# Reshaping an antibody interface on a bacterial response regulator

A histidine stood out on the target's last helix, offering a flat, partly polar ring among aliphatic and charged neighbours. The target was a bacterial two-component system response regulator, possibly a single domain of it, and the binder was an antibody Fv.

Target sequence: MKILIVEDDISFATSMKKSIQTWGHKVEKSKTGKAALKKIQQEKFDLVLLDIYLPDYKGYELIPQFKAIWPDIGIVTMTHHNYKNLELRVRQQKILFYMIKPFKTEELKVLLDHISQKCF

Starting antibody: VH: QVQLQESGPGLVKPSETLSLTCTVSGGSVGFSFFYWGWIRQPPGKGLEWIGSILASGDTYYNPSLKSRVTISVDTSKNQFSLKMNSMTAADTAVYYCARGFAINRYGSREILGNGFEYWGQGTLVTVSS VL: QSALTQPPSVSGAPGQRVAISCTGSSANIGAGNEVHWYQQLPRTAPKLLIYGNSKRPSGVPDRFSGSQSGTSASLVITGLQPEDEADYFCQSYDDIEDYPVFGTGTKVTVL

The two are predicted to dock like this:
Amino acid sequence: MKILIVEDDISFATSMKKSIQTWGHKVEKSKTGKAALKKIQQEKFDLVLLDIYLPDYKGYELIPQFKAIWPDIGIVTMTHHNYKNLELRVRQQKILFYMIKPFKTEELKVLLDHISQKCF
Amino acid sequence: QVQLQESGPGLVKPSETLSLTCTVSGGSVGFSFFYWGWIRQPPGKGLEWIGSILASGDTYYNPSLKSRVTISVDTSKNQFSLKMNSMTAADTAVYYCARGFAINRYGSREILGNGFEYWGQGTLVTVSS
Amino acid sequence: QSALTQPPSVSGAPGQRVAISCTGSSANIGAGNEVHWYQQLPRTAPKLLIYGNSKRPSGVPDRFSGSQSGTSASLVITGLQPEDEADYFCQSYDDIEDYPVFGTGTKVTVL
Repeated sequence: MKILIVEDDISFATSMKKSIQTWGHKVEKSKTGKAALKKIQQEKFDLVLLDIYLPDYKGYELIPQFKAIWPDIGIVTMTHHNYKNLELRVRQQKILFYMIKPFKTEELKVLLDHISQKCF
Repeated sequence: QVQLQESGPGLVKPSETLSLTCTVSGGSVGFSFFYWGWIRQPPGKGLEWIGSILASGDTYYNPSLKSRVTISVDTSKNQFSLKMNSMTAADTAVYYCARGFAINRYGSREILGNGFEYWGQGTLVTVSS
Repeated sequence: QSALTQPPSVSGAPGQRVAISCTGSSANIGAGNEVHWYQQLPRTAPKLLIYGNSKRPSGVPDRFSGSQSGTSASLVITGLQPEDEADYFCQSYDDIEDYPVFGTGTKVTVL
């Protein structure tokens, strides 16, 4: 898969990118929602790993904009906060999964393997 | 490759409590998209869902059994367990543990509406005096 | 308890086609809830055969197929083989009971 990581934590984003590349995917990163929108306008991604809290956007504000450009784009959201109302609001936008941080590297691998086999 | 193995007594006296443990290898009980089930099958009969548990500790029970069933998870031992009180001869069955995968988790339907991908071998529990 | 009705048995000769019905209600299959199928060989645990109405897990031959229409689902086995002799169970979610329900089970006999 071609995957875009949208995450403002540079260390975490770099660690994720390295792991996901080792698993055989093509990976790019963006630190902001604006940078992510620009990349999505320029090239097709199969999946976006999207932090909900970005410096310039709430991640759920970006989901409709991503899908307007690529209707079949897969989205996995990430957040430190486990608020039931937030999860419900985000899931109504037809995302693939809502991940709670912190999560183990192996947990992300199993999720991406499942998505690659069953959704694409 | 994930493997599930049931362990516990094969013989239980009437009115006593059944205690079973499912040990998971080749995968983590603690991953947020897995759910873990107990299903039983009386000899020569069909399958009955007993209940399921998430790594979070959230539990779901068959209403007909709920009053006497407790399911628990121990992520540190990579195990989940079934406790069933007040056993009778009607509870004689093969007991299976199983794993499901729930990518969509809005509520009970989105979790429990998925199939069980992996099953243990089953353990026969006989209730006899 | 079962909320899904299956024929108790079906039979066919090697190479033939058999179909197993799974009859539900507006509360389960008719509500759009997915149907899964399990194969249980003699003295073994159930094995997931079909999920999401019609999808096959890796390693399941394409002679097994599933479908859903209205309040019912069907499992079809084409090119019936001796090793297909087993019990088959369907499963769905019941919106009224709020839990998963299994079918009554069907024994497939290969003649």

All structures and effects described here came from computation, and none was measured in an experiment. Residues are numbered sequentially along each chain, without an antibody numbering scheme. Each variant was made from the best design so far, called the parent, and compared with it.

## CDR-H1 between strand and helix

The first variant, heavy-chain Phe33Pro, was expected to hurt binding badly. In the parent, this CDR-H1 ring lay against Phe97 on a target strand and Glu107, Val110 and Leu111 on the adjacent helix. The variant could not be placed reliably, so its contacts were unknown. Proline probably left that largely hydrophobic patch uncovered, and may also have distorted the loop.

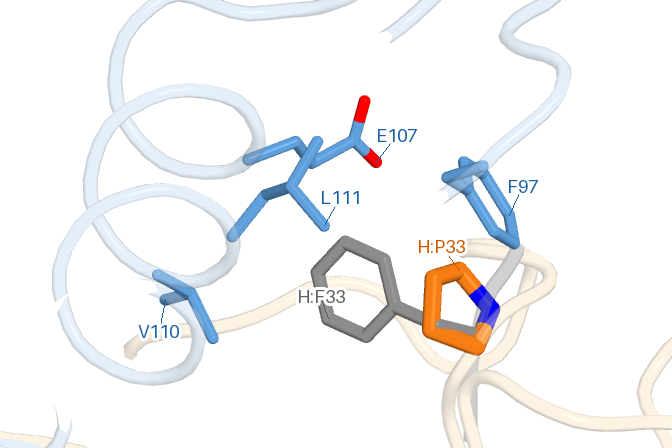
Heavy-chain Phe33Pro, with the old side chain in gray, the new one in orange, and target Phe97, Glu107, Val110 and Leu111 in blue. The close-ups each come from a single predicted structure, whose polar contacts are dashed; a bond that most other predictions lack is treated as absent in the text.

Next door, heavy-chain Ser32Gln was expected to help. Serine had hydrogen-bonded to target Glu107 through both its backbone and its side chain. Glutamine kept the backbone bond, rested against target Phe97 and Ile100, and hydrogen-bonded to the Ile100 backbone. Its extra length apparently brought a polar group within reach of the strand. This variant became the parent.

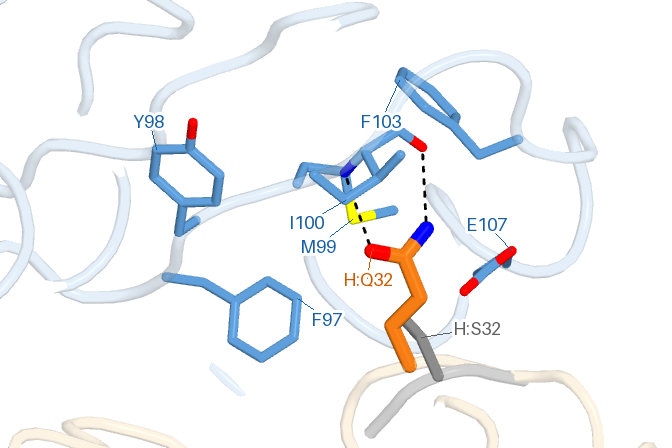
Heavy-chain Ser32Gln with target Phe97, Ile100, Glu107 and their neighbours.

## CDR-H3 along the helix

Heavy-chain Gly115Asp, in CDR-H3, was expected to help greatly. Glycine had made no lasting contact, whereas aspartate formed a salt bridge with target Lys118, a residue already paired with heavy-chain Glu117. The antibody also shifted: heavy-chain Phe33 reached target Met99, heavy-chain Tyr106 met target Asp72, and heavy-chain Arg105 no longer sat near the like charge of target Arg91. The added charge pair and the repositioning may both have contributed. The replacement was carried forward.

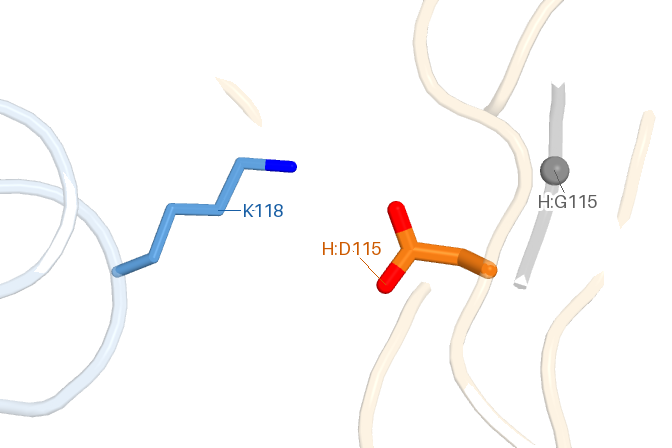
Heavy-chain Gly115Asp beside target Lys118.

In the same loop, heavy-chain Phe101His was expected to hurt severely. Phenylalanine had covered target Val110 and His114, the helix's histidine. The new ring stayed against His114 and hydrogen-bonded to it, but let go of Val110, and the recently gained contacts with target Met99 and Asp72 disappeared. A hydrogen bond seemed poor compensation for broad nonpolar contact.

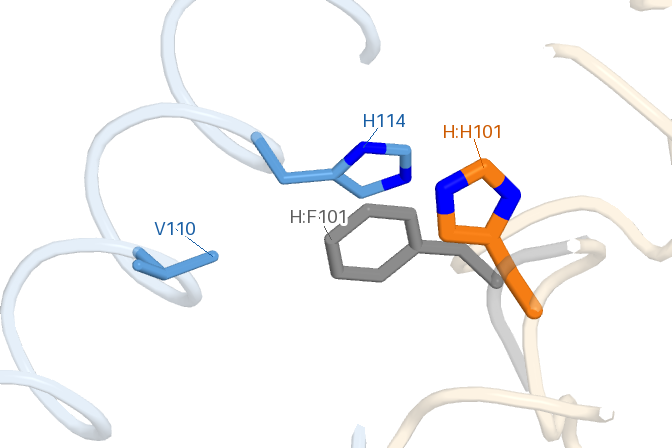
Heavy-chain Phe101His with target Val110 and His114.

Little change was expected from heavy-chain Asn104Thr + Tyr106Arg, and the parent was retained. Threonine preserved the bond between the backbones of position 104 and target Leu96. Arginine found no stable partner, whereas tyrosine had touched target Asp72 and hydrogen-bonded to the backbones of Asp72 and Ile73. Those tyrosine contacts therefore looked dispensable, unless the two replacements offset each other.

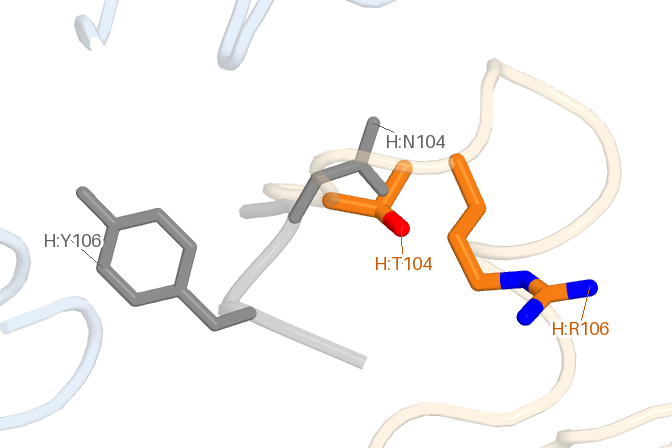
Heavy-chain Asn104Thr + Tyr106Arg, with the old binder laid onto the new pose and no target residue near enough to draw.

## The two ends of the helix and the middle of CDR-H3

Heavy-chain Phe31His + light-chain Tyr51Thr was expected to hurt a great deal. Phe31, in CDR-H1, had spanned target Glu106, Glu107 and Val110, while histidine touched only Glu107. At the helix's other end, the light-chain framework tyrosine had leaned on target Lys118, and threonine lost that contact. Contacts with target Met99 and Asp72 went too. Both replacements reduced packing, so neither could be blamed alone.

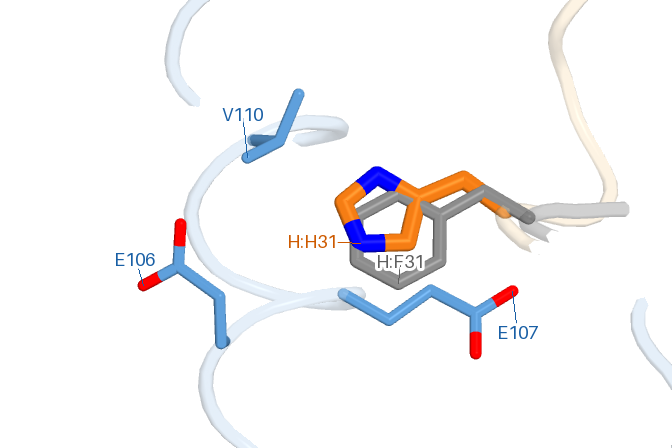
Heavy-chain Phe31His with target Glu106, Glu107 and Val110.

Heavy-chain Glu110Pro was expected to make little difference and was not adopted. Neither residue at this CDR-H3 position held a contact with the target. Heavy-chain Tyr106 lost its hold on target Asp72, again suggesting that this interaction counted for little.

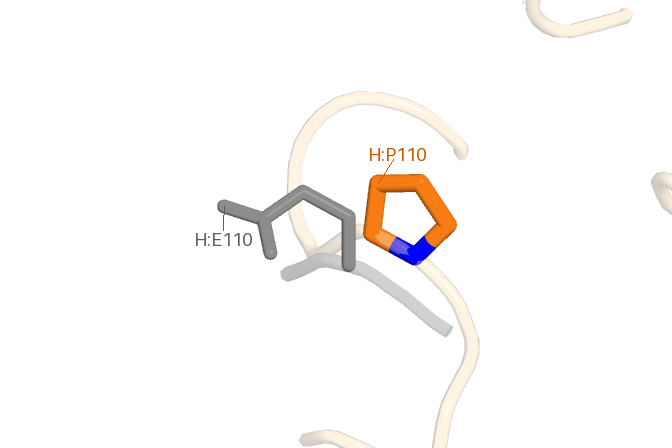
Heavy-chain Glu110Pro, with no target residue close enough to be shown.

The single replacement heavy-chain Phe31Lys was expected to hurt sharply. Lysine formed a salt bridge with target Glu106 and still touched Glu107, but gave up Val110. Heavy-chain Gln32 also lost its backbone bond to target Glu107, and heavy-chain Phe33 parted from target Met99. Although the glutamates made a positive charge look attractive, the site seemed to prefer a ring lying across them and the valine.

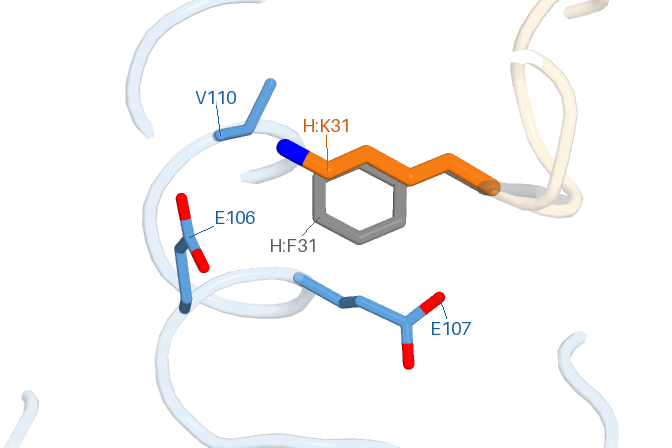
Heavy-chain Phe31Lys with target Glu106, Glu107 and Val110.

Heavy-chain Asn104Tyr was expected neither to help nor to hurt appreciably, leaving the parent in place. Tyrosine added packing and a hydrogen bond with target Arg91, to no evident benefit. Asparagine, threonine and tyrosine all kept the backbone bond to target Leu96, so the main chain probably mattered more here than the side chain.

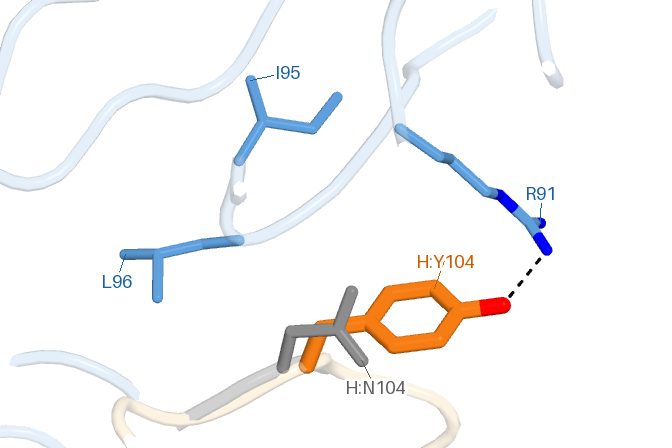
Heavy-chain Asn104Tyr with target Arg91, Ile95 and Leu96.

Together, heavy-chain Tyr106Gly + Glu110Pro were expected to help, and both entered the parent. The tyrosine's contacts with target Asp72 and Ile73 vanished, and neither new residue engaged the target, so the contacts did not explain the gain. Proline alone had been neutral, which pointed to glycine or to the combination. Glycine might have allowed a loop shape less accessible to tyrosine or arginine.

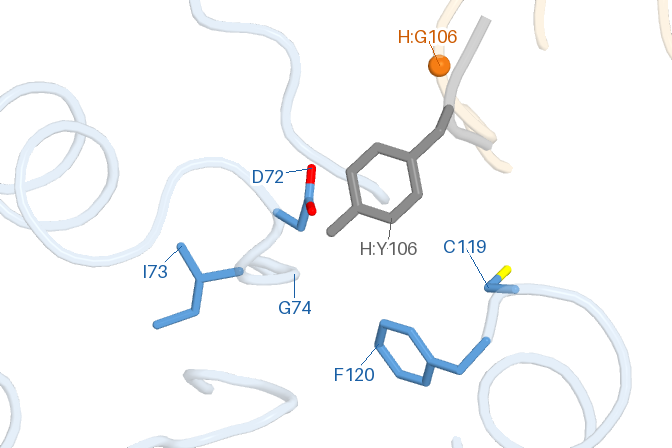
Heavy-chain Tyr106Gly with target Asp72, Ile73, Gly74, Cys119 and Phe120.

## The hydrophobic face and its CDR-H1 border

Heavy-chain Ile103Tyr + Glu117Trp, both in CDR-H3, was expected to hurt heavily. Isoleucine had nestled among target Leu96, His114, Ile115 and Cys119. Tyrosine instead lay against His114 and Lys118, hydrogen-bonding to the histidine. Tryptophan touched target His114 and Gln117 but sacrificed the glutamate's salt bridge to Lys118. Poorer hydrophobic fit, the lost charge pair, or both could have been responsible.

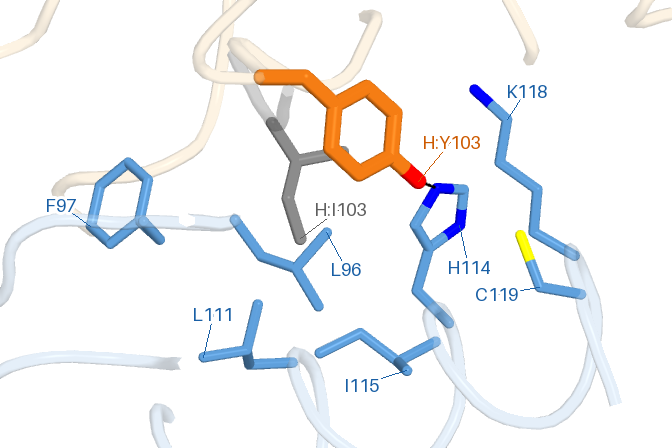
Heavy-chain Ile103Tyr amid target residues including Leu96, His114, Ile115, Lys118 and Cys119.

Back in CDR-H1, heavy-chain Phe31Ala was expected to hurt. Alanine kept the contact with target Glu107 but reached neither Glu106 nor Val110, and heavy-chain Gln32 lost its backbone bond to Glu107. Histidine, lysine and alanine had now all failed to cover target Val110, supporting the inference that this position needed a large nonpolar side chain.

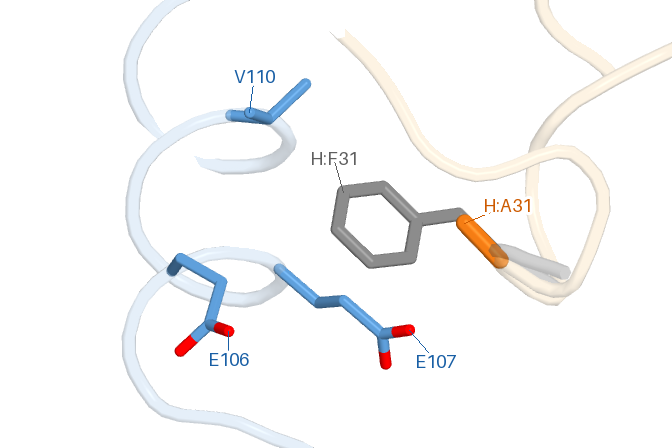
Heavy-chain Phe31Ala with target Glu106, Glu107 and Val110.

The variant carrying heavy-chain Gln32Gly + Pro110Arg was expected to hurt greatly. Glycine retained the backbone bond to target Glu107 but lost glutamine's contacts with Phe97 and Ile100. The flanking heavy-chain Phe31 and Phe33 slipped off target Val110 and Met99, respectively. Heavy-chain position 110 had no lasting contact before or after. The visible losses centred on CDR-H1, although an effect of arginine on CDR-H3 could not be excluded.

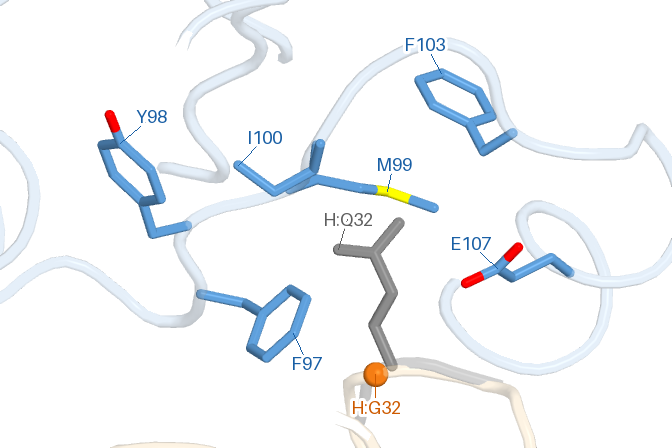
Heavy-chain Gln32Gly with target Phe97, Met99, Ile100, Glu107 and nearby residues.

Heavy-chain Phe31Ala + Phe34Leu was expected to hurt severely. Alanine again touched only target Glu107, while leucine lost the contact that Phe34 had made with target Val110. Because Phe31Ala alone had cost less in the same parent, the Phe34 ring probably contributed as well, at least once the other ring was gone.

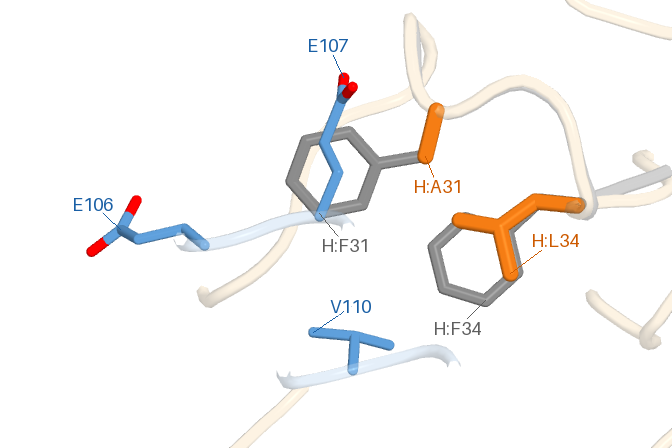
Heavy-chain Phe31Ala + Phe34Leu with target Glu106, Glu107 and Val110.

Spanning both loops, heavy-chain Gly30Pro + Phe101Leu was expected to hurt badly. Proline pressed against target Glu107, which glycine had only grazed. Leucine kept target His114 but lost Val110 and Leu111. The antibody shifted, heavy-chain Phe31 came off the helix, and heavy-chain Asp58 approached the like charge of target Glu87. The effects of the two replacements could not be separated.

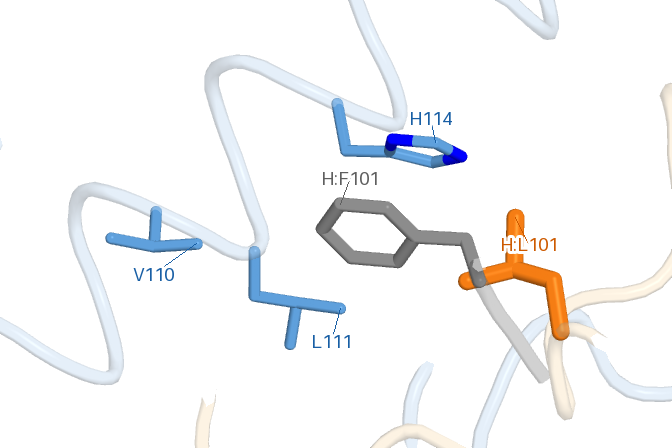
Heavy-chain Phe101Leu with target Val110, Leu111 and His114.

## The whole interface

The best design carried heavy-chain Ser32Gln + Tyr106Gly + Glu110Pro + Gly115Asp with an unchanged light chain. It was predicted to bind far better than the starting antibody, and its interface was modelled with confidence.

Final antibody: VH: QVQLQESGPGLVKPSETLSLTCTVSGGSVGFQFFYWGWIRQPPGKGLEWIGSILASGDTYYNPSLKSRVTISVDTSKNQFSLKMNSMTAADTAVYYCARGFAINRGGSRPILGNDFEYWGQGTLVTVSS VL: QSALTQPPSVSGAPGQRVAISCTGSSANIGAGNEVHWYQQLPRTAPKLLIYGNSKRPSGVPDRFSGSQSGTSASLVITGLQPEDEADYFCQSYDDIEDYPVFGTGTKVTVL

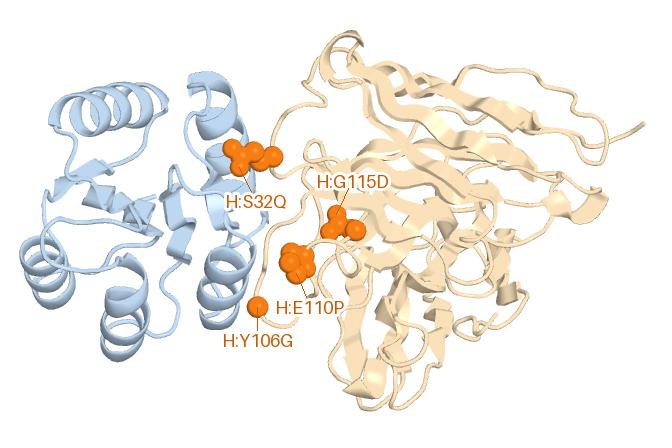
The final complex, with the target in pale blue, the antibody in pale orange, and side chains that differ from the start as orange spheres.

The predictions favored broad nonpolar coverage of the target's helix and neighbouring strand. Heavy-chain Phe31, Phe33, Phe34 and Phe101 converged on target Val110, while heavy-chain Ile103 fitted beside target Leu96, His114 and Ile115. Polar contacts framed this patch. At one end, heavy-chain position 32 suited a side chain long enough to hydrogen-bond to the target's Ile100 backbone. At the other, acidic residues at heavy-chain positions 115 and 117 paired with target Lys118, with light-chain Tyr51 alongside.

Heavy-chain position 104 tolerated varied side chains while its backbone bond persisted, and positions 106 and 110 did best as glycine and proline together, without steady target contact. The predictions argued against proline at heavy-chain position 33, and against trading the central phenylalanines for smaller or more polar residues, even when the trade offered a new hydrogen bond or salt bridge.